The target is methylthioribulose-1-phosphate dehydratase from Bacillaceae.

Target sequence: MFPTNLKPSAETLIHTAIYQLIPNCEAVFHVHTIYNNLISDLYGDQGKVTFTKHEIIKAFDIWKEDASITVPIVENYASIPKLAEEIGGVIQPGVPGVLIRNHGIYVWGDSEFTAKRHLEAFEFLFEYQIKMFFLKKFNQTF

Starting minibinder sequence: LRLRVSVDVYGYIEDIDVKTDGNIVTLLATDENGKDYEKVVEVDLNEEYAVFELILDDDYYTGIIEVSVQIVHN

Co-folded model of the target and the binder:
């Protein structure tokens, strides 16, 4: 009889890398959304995307009036050990997430509540950026 | 004593959340059609890890949410 609770998921290497690198990390979410995929591809050649001037940036505990947050983006390596290494190499202090190009995002926090708050804030920023980009291009064309 | 919770979502979701209370872990999800799911698991604090799954849309198997819980003693 197999012990029912001994074996973590195949992606555990990536979660473990985050827990080892981020002090007090207690929760990690990995999700795939249309908007995090779109953002990761649109800005993928730059290896990062920066958001500024949004009130929601306070959700990352960044309270300066002209606060910004820059989210790193890694290529979508098929090798999980390679992907974990690349994620670990780009993590930025105070930025609780990493995008994977055309794949998704890893988001974390010092609690489930904080990690969820970070995820919601990131997804808002991604959706807003894509919709605003479309609106600006539409107005320029017409 | 702490629980470290890692959530991997394979599929399309509208919302995902996890809550812990002692050794009780509650997974909440809403699929892309607005259907809500809940799974409650009592983890064994004498183990090092617990793993469980929630399958979205039982009829079509459109997604799987995997939760890994690490029990950390300090």
């Amino acid at each position: 009889m197999f012990p029912t609770n001994l074996k973590p998921s195949a992606e555990t290497l990536i979660h473990t890398a985050i827990y080892q690198l981020i002090p007090n990390c207690e929760a990690v979410f990995h999700v795939h959304t249309i908007y995090n995929n779109l953002i990761s591809d649109l800005y993928g050649d730059q290896g990062k995307v920066t958001f500024t001037k949004h009130e929601i940036i306070k959700a990352f505990d960044i309270w300066k009036e002209d606060a910004s947050i820059t989210v790193p983006i890694v290529e979508n390596y098929a090798s999980i050990p390679k992907l974990a290494e690349e994620i670990g190499g780009v993590i930025q202090p105070g930025v609780p997430g990493v995008l994977i190009r055309n794949h998704g995002i890893y988001v974390w926090g010092d609690s489930e509540f904080t990690a969820k708050r970070h995820l919601e804030a990131f997804e808002f920023l991604f959706e807003y950026q894509i919709k605003m980009f479309f609106l600006k291009k539409f107005n320029q064309t017409f | 004593l702490r629980l470290r919770v890692s959530v991997d979502v394979y599929g399309y979701i509208e919302d995902i959340d996890v809550k812990t209370d002692g050794n009780i872990v509650t997974l909440l999800a809403t699929d892309e059609n607005g259907k809500d799911y809940e799974k409650v698991v009592e983890v064994d604090l004498n183990e090092e890890y617990a793993v469980f799954e929630l399958i979205l849309d039982d009829d079509y198997y459109t997604g799987i949410i995997e939760v890994s819980v690490q029990i950390v003693h300090n």

All structures and binding outcomes here are computed predictions, not measurements.

Is the binder mutant Y12→Q/D36→V/V43→I/Y61→G an upgrade over the starting design?

Prediction: Yes, it's an upgrade. Binder loop residue Y12 only grazes target I34, and neither Q12 nor the other edited positions hold a lasting contact, so the contacts do not explain the gain. This mutant becomes the template, the best design so far, on which further edits are made.

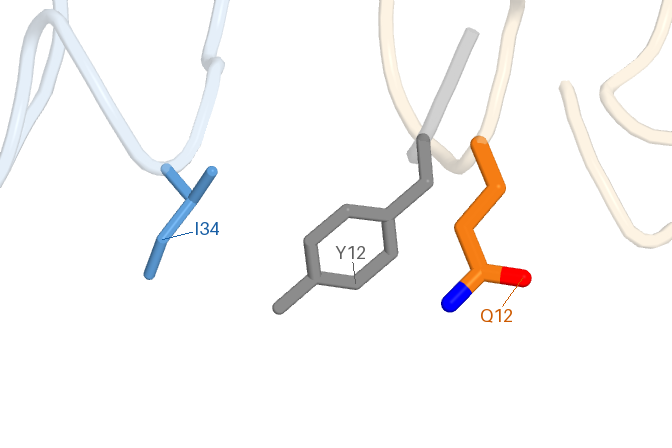
Y12→Q near target I34, with the old side chain in gray, the new one in orange and the target in blue. Each close-up shows one of several predicted models, with close polar atoms joined by dashes; the text goes by what most predictions agree on, which may be fewer bonds.

How would binding shift if the binder took on V9→L?

Prediction: It would likely weaken. In the binder's first strand, either residue rests against target V31 and forms backbone hydrogen bonds to target H30 and H32. The contacts show no difference, though leucine is longer and generally less suited to a strand. The template keeps V9.

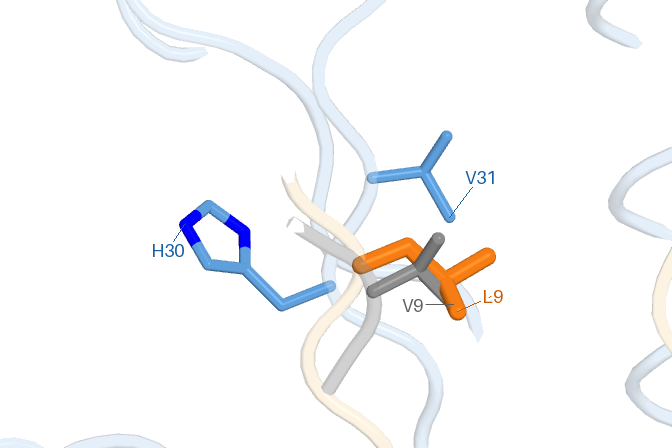
V9→L beside target H30 and V31.

Does S6→K damage binding to the target?

Prediction: It does; binding should suffer badly. Binder S6 lies against target H15 and hydrogen-bonds to target Y19. The lysine mutant cannot be placed reliably on the target, perhaps because a long, charged side chain has no room here. The edit is dropped.

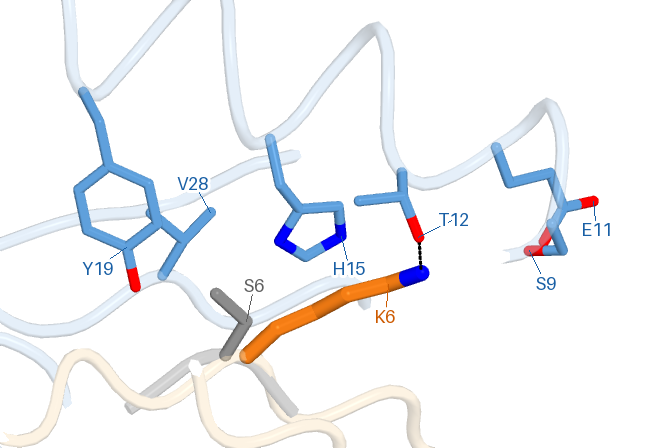
S6→K with target H15, Y19 and V28.

Might S6→Q/D8→E/V9→L be expected to bind more poorly?

Prediction: Yes, far poorer binding is expected. The edits lengthen first-strand side chains where the binder meets target H15, Y19 and V31, and no dependable bound arrangement emerges. V9→L is already unfavorable alone, but each edit's share is unknown. The template stands.

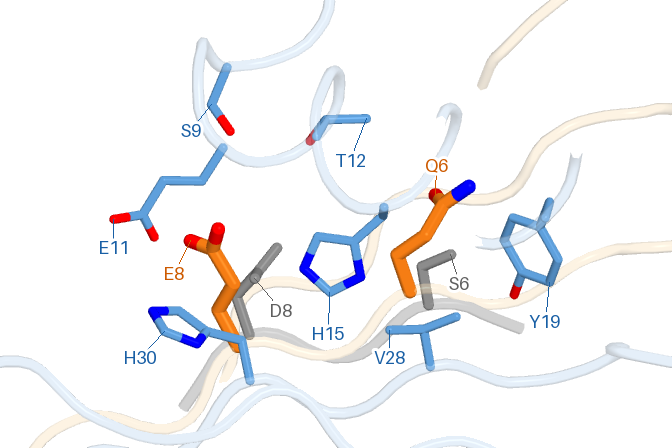
D8→E and S6→Q with target E11, H15, Y19 and H30.

Does Y10→N/D15→K/E66→D weaken or strengthen the association?

Prediction: It weakens it in the model. Binder N10 trades tyrosine's packing against target H32 for a hydrogen bond, and D66 loses a faint touch with target S9. Binder D15's salt bridge to target K116 disappears, as does binder I16's backbone bond to that lysine. The charge reversal is a plausible cause, though it is not isolated. None of the edits is kept.

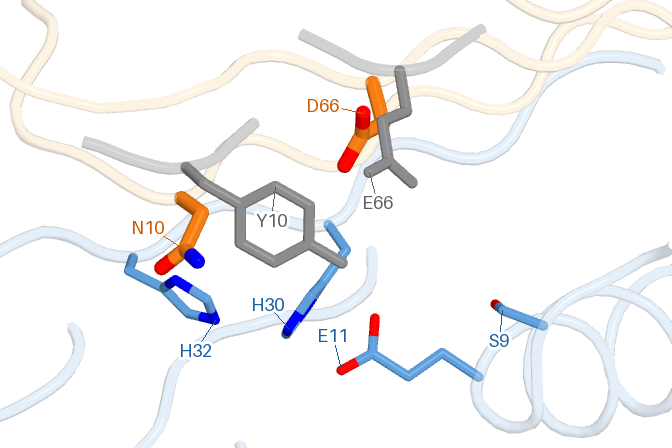
Y10→N and E66→D with target S9, E11, H30 and H32.

Is the S6→A mutant a stronger binder?

Prediction: Yes, it is modelled as stronger. Alanine still sits against target H15, although the hydrogen bonds to target Y19 from binder S6 and the V5 backbone are lost. Small size appears to matter more here than a hydroxyl group. A6 joins the template.

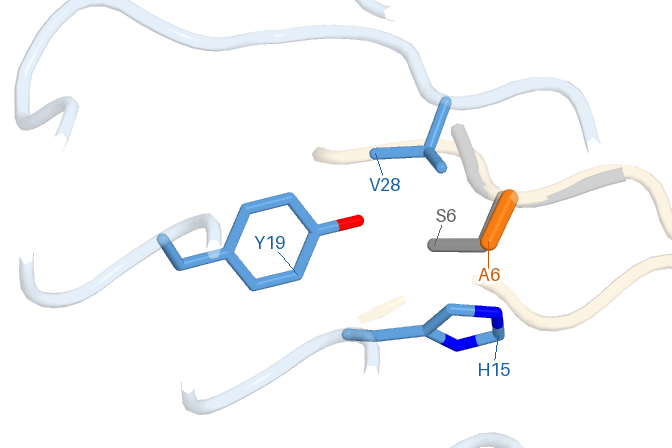
S6→A beside target H15, Y19 and V28.

Is R4→E an upgrade over the template?

Prediction: No, it's a steep downgrade. Binder R4 lies along target Y19 and E26, whereas glutamate keeps only Y19. The binder shifts, and its R2 loses a salt bridge to target E26. Repulsion between the new acid and E26 is a likely contributor. R4 stays.

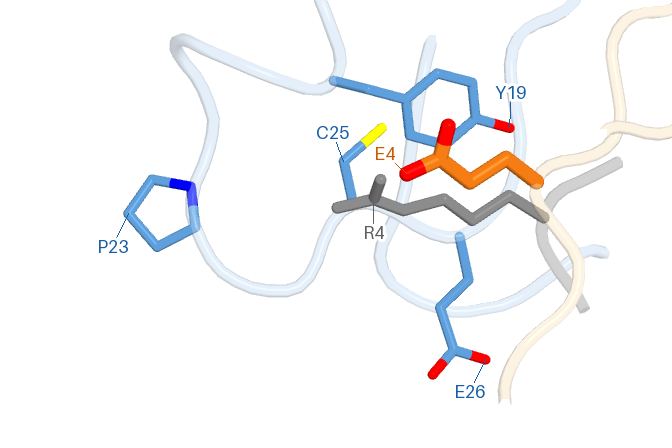
R4→E with target Y19, P23, C25 and E26.

How would binding shift with L3→F/V18→L/K19→Y?

Prediction: It would likely weaken sharply. In the template, binder V18 nestles against target F29 and E112, while binder L3 and K19 just brush target E26 and E112, respectively. The mutant has no trustworthy placement, so crowding by the bulkier residues is only a guess. The template is unchanged.

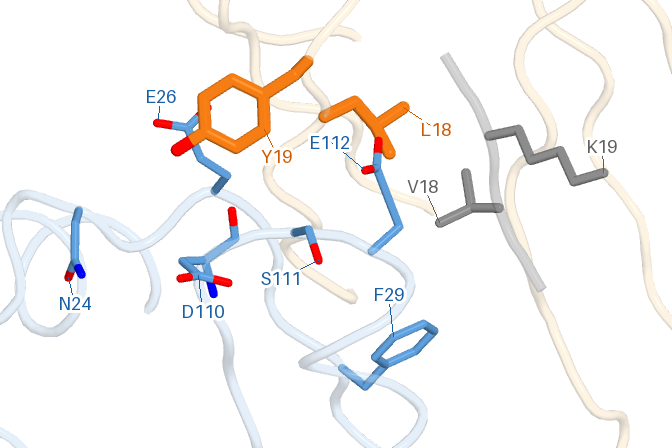
V18→L and K19→Y, overlaid on the template's pose, with target E26, F29 and E112.

Does V5→A/D8→E/V9→I/E66→R damage binding?

Prediction: It does; a large loss is expected. Binder V5 pairs backbone to backbone with target E26 and V28, and V9 does so with target H30. Binder D8 and E66 both lie near the like-charged target E11. No convincing complex forms; alanine may support the strand pairing less well, but no single edit can be blamed. All are discarded.

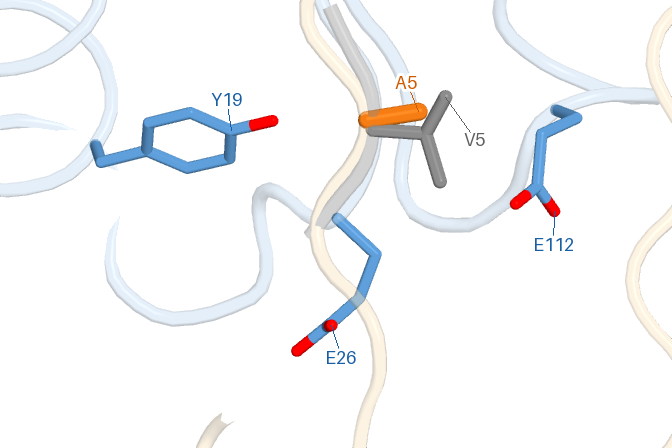
V5→A with target Y19, E26 and E112.

Might the R4→S mutant bind more poorly?

Prediction: Yes, much poorer binding is expected. Serine gives up arginine's packing against target Y19 and E26 and scarcely reaches E26. Since serine is neutral, repulsion cannot be the whole story at this position; arginine's reach and positive charge may both count. The template retains R4.

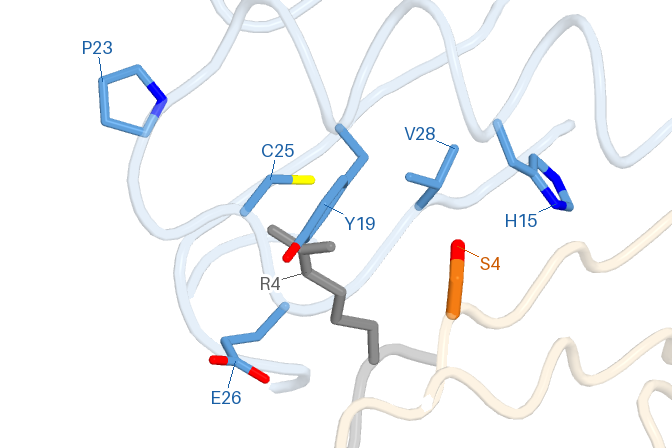
R4→S with target Y19, C25 and E26.

Does R2→Y/R4→F/V5→E/I64→E weaken or strengthen the association?

Prediction: It should weaken it greatly. The edits remove the binder arginines that engage target E26 and put an acid at position 5, whose backbone pairs with that same glutamate. Binder I64 has no lasting contact to lose. A charge mismatch is plausible, but the mutant's position is too uncertain to check. The template stands.

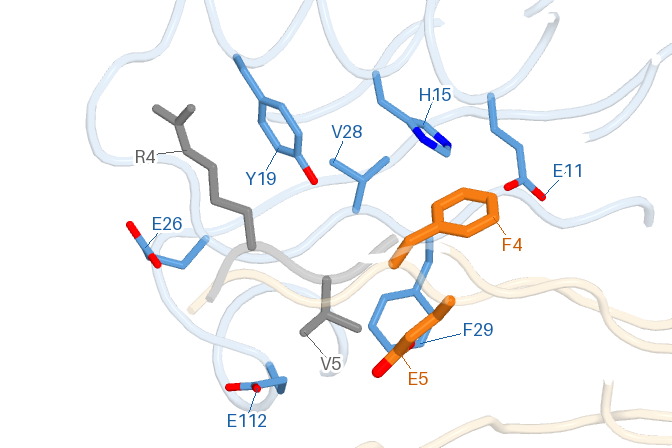
R4→F and V5→E, overlaid on the template's pose, with target Y19, E26, V28 and E112.

Is the R4→W mutant a stronger binder?

Prediction: No, it is computed to be far weaker. Tryptophan leans on target Y19 and Q20 but leaves E26, and binder V5 loses its backbone pairing with E26. New contacts, including a hydrogen bond from binder Q70 to target T16, do not compensate. Acidic, small and aromatic replacements all lose the packing against E26, suggesting why arginine suits this spot. R4 remains.

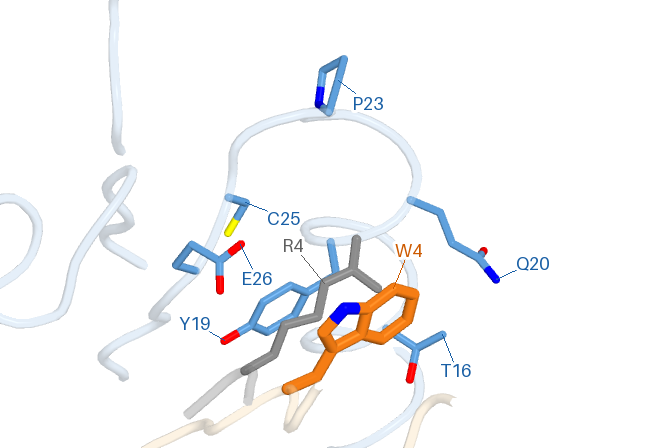
R4→W with target T16, Y19, Q20 and E26.

Is A6→I an upgrade for binding?

Prediction: No, it's predicted to be a major downgrade. Isoleucine keeps alanine's contact with target H15 and adds Y19, so lost contacts are not the explanation. Together with the lysine and glutamine mutants, this suggests a space that suits only small side chains. The template keeps A6.

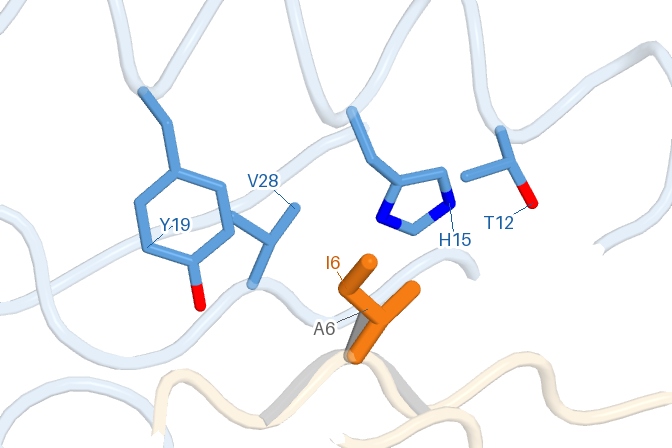
A6→I with target T12, H15, Y19 and V28.

How would binding shift if the binder took on E14→K?

Prediction: It would probably strengthen. Neither residue at this second-strand position stays in touch with the target, although binder T20 gains packing against target E112. The contacts offer no direct explanation; making an acidic binder less negative might ease its approach to the target's glutamates. K14 enters the template.

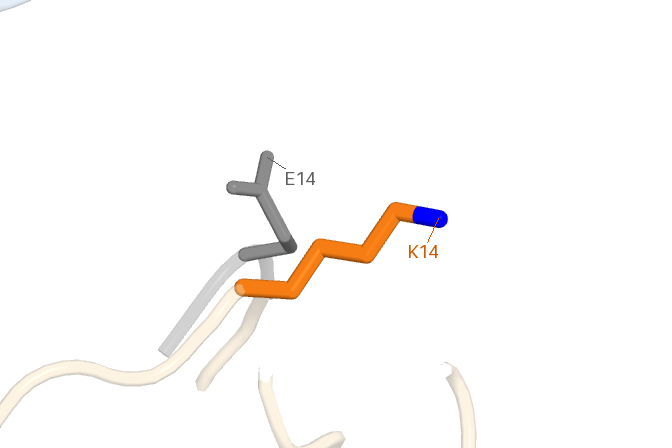
E14→K, with no target residue near enough to be drawn.

Does V5→I/D8→E/Q70→M damage binding?

Prediction: It does; modelled binding suffers. Binder I5 keeps the backbone pairing and reaches target E112, E8 presses against the like-charged target E11, and M70 rests on target Y19 as Q70 does. Elsewhere, binder I16 and V18 come away from target F29, and binder Y49 from target P8. Lost packing or repulsion could be responsible. These edits are left behind.

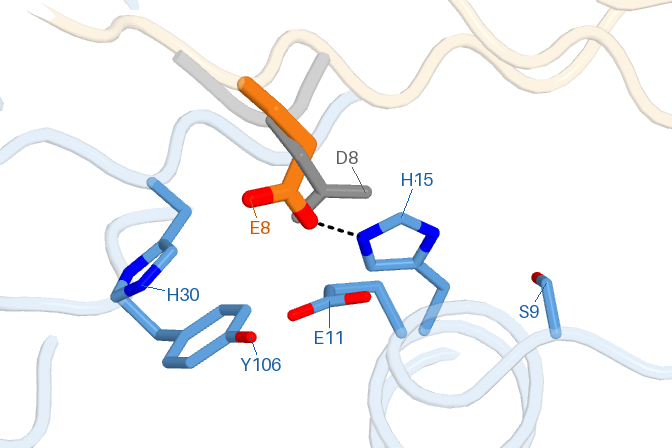
D8→E with target E11, H15 and H30.

Might D15→N/K19→F/Y49→H/F52→R bind more poorly?

Prediction: Yes, poorer binding is expected. Binder N15 reduces the salt bridge with target K116 to a hydrogen bond, though binder D17 forms a bridge instead. H49 loses tyrosine's contacts with target P8 and T12, while binder F19 and R52 only skim the target. The losses at 15 and 49 are both candidate causes. The template is unchanged.

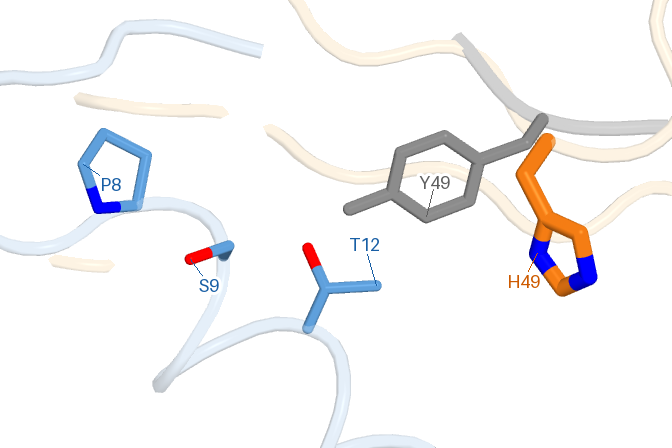
Y49→H with target P8, S9 and T12.

Does E53→Q weaken or strengthen the association?

Prediction: It does neither; binding should be similar. Neither side chain at this fifth-strand position holds a contact with the target, which fits the lack of effect. The template keeps E53.

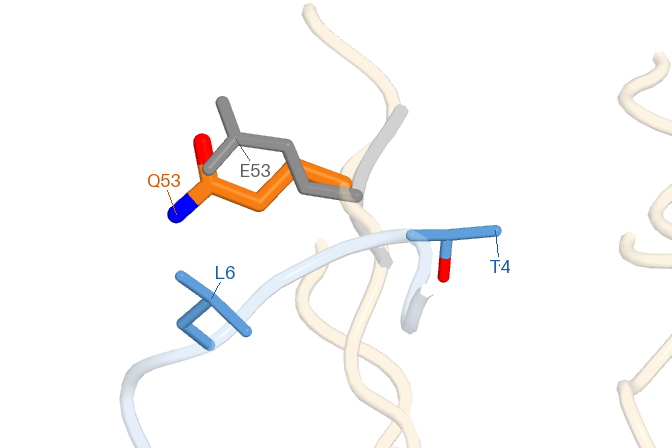
E53→Q with target T4 and L6.

Is T20→V/G63→A/S68→H a stronger binder?

Prediction: Yes, it should be stronger. Binder V20 loses threonine's side-chain hydrogen bond to target E112 but keeps the backbone bond and packing. H68 settles against target H15, which serine hardly reaches, and position 63 remains out of contact. The added packing may help, but no edit is tested alone. All three pass into the template.

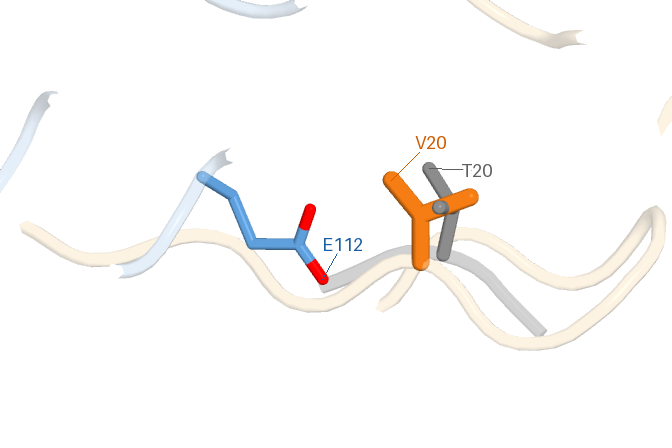
T20→V beside target E112.

Is R2→M/A6→D/I16→K/E53→F an upgrade over the template?

Prediction: No, it's a severe downgrade. The edits remove the charge binder R2 offers target E26 and put charges where binder A6 meets target H15 and binder I16 meets target F29; E53 has no stable contact. The bound structure is unresolved, so the cost of burying those charges is only an inference. The edits are not adopted.

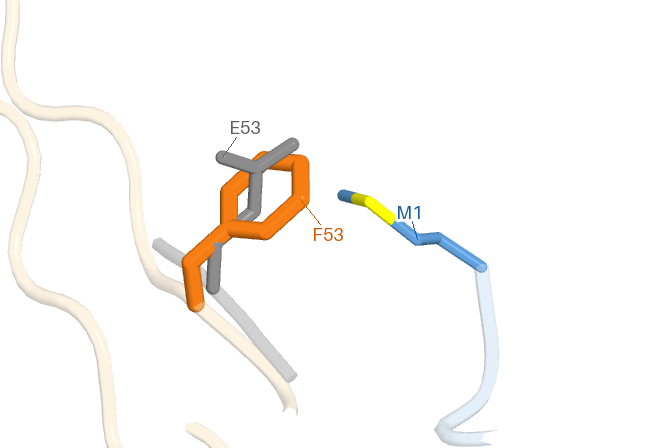
E53→F, overlaid on the template's pose, with target M1.

The best design overall carries S6→A/Y12→Q/E14→K/T20→V/D36→V/V43→I/Y61→G/G63→A/S68→H. It is predicted to bind far better than the starting design, and its interface is modelled with confidence.

Final sequence: LRLRVAVDVYGQIKDIDVKVDGNIVTLLATDENGKVYEKVVEIDLNEEYAVFELILDDDYGTAIIEVHVQIVHN

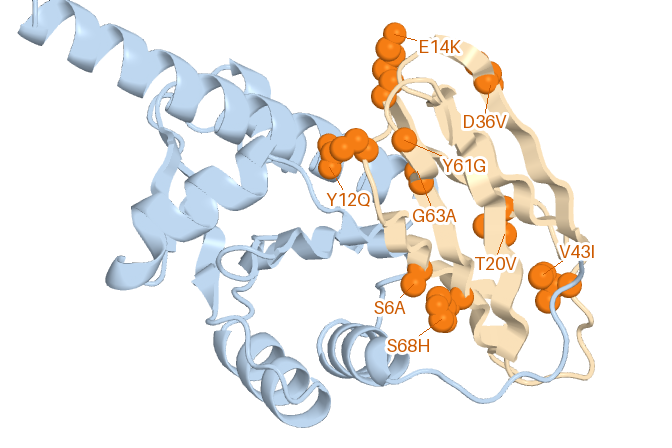
The whole final complex, with the target in pale blue, the binder in pale orange and side chains that differ from the start as orange spheres.

The predictions favor a binder that pairs its first strand with the target's, through backbone bonds from binder V5, V7 and V9 to target E26, V28 and H30. Valine is preferred to leucine at 9. Position 4 favors arginine, lying along target Y19 and E26, with binder R2 supplying a salt bridge to E26. Position 6 favors a small residue against target H15, alanine over serine.

Support for the surrounding contacts is less direct, as it comes from combined edits. It favors hydrophobic binder I16 and V18 against target F29, an acidic D15 facing target K116, Y49 near target T12, V20 against target E112 and H68 against target H15. Outside the contacts, lysine is favored over glutamate at binder position 14.

The predictions argue against replacing binder R4 or enlarging position 6 and, more tentatively, against lengthening binder D8 toward target E11, removing the negative charge at 15 or disturbing the packing around target F29. Extra contacts alone do not ensure better predicted binding.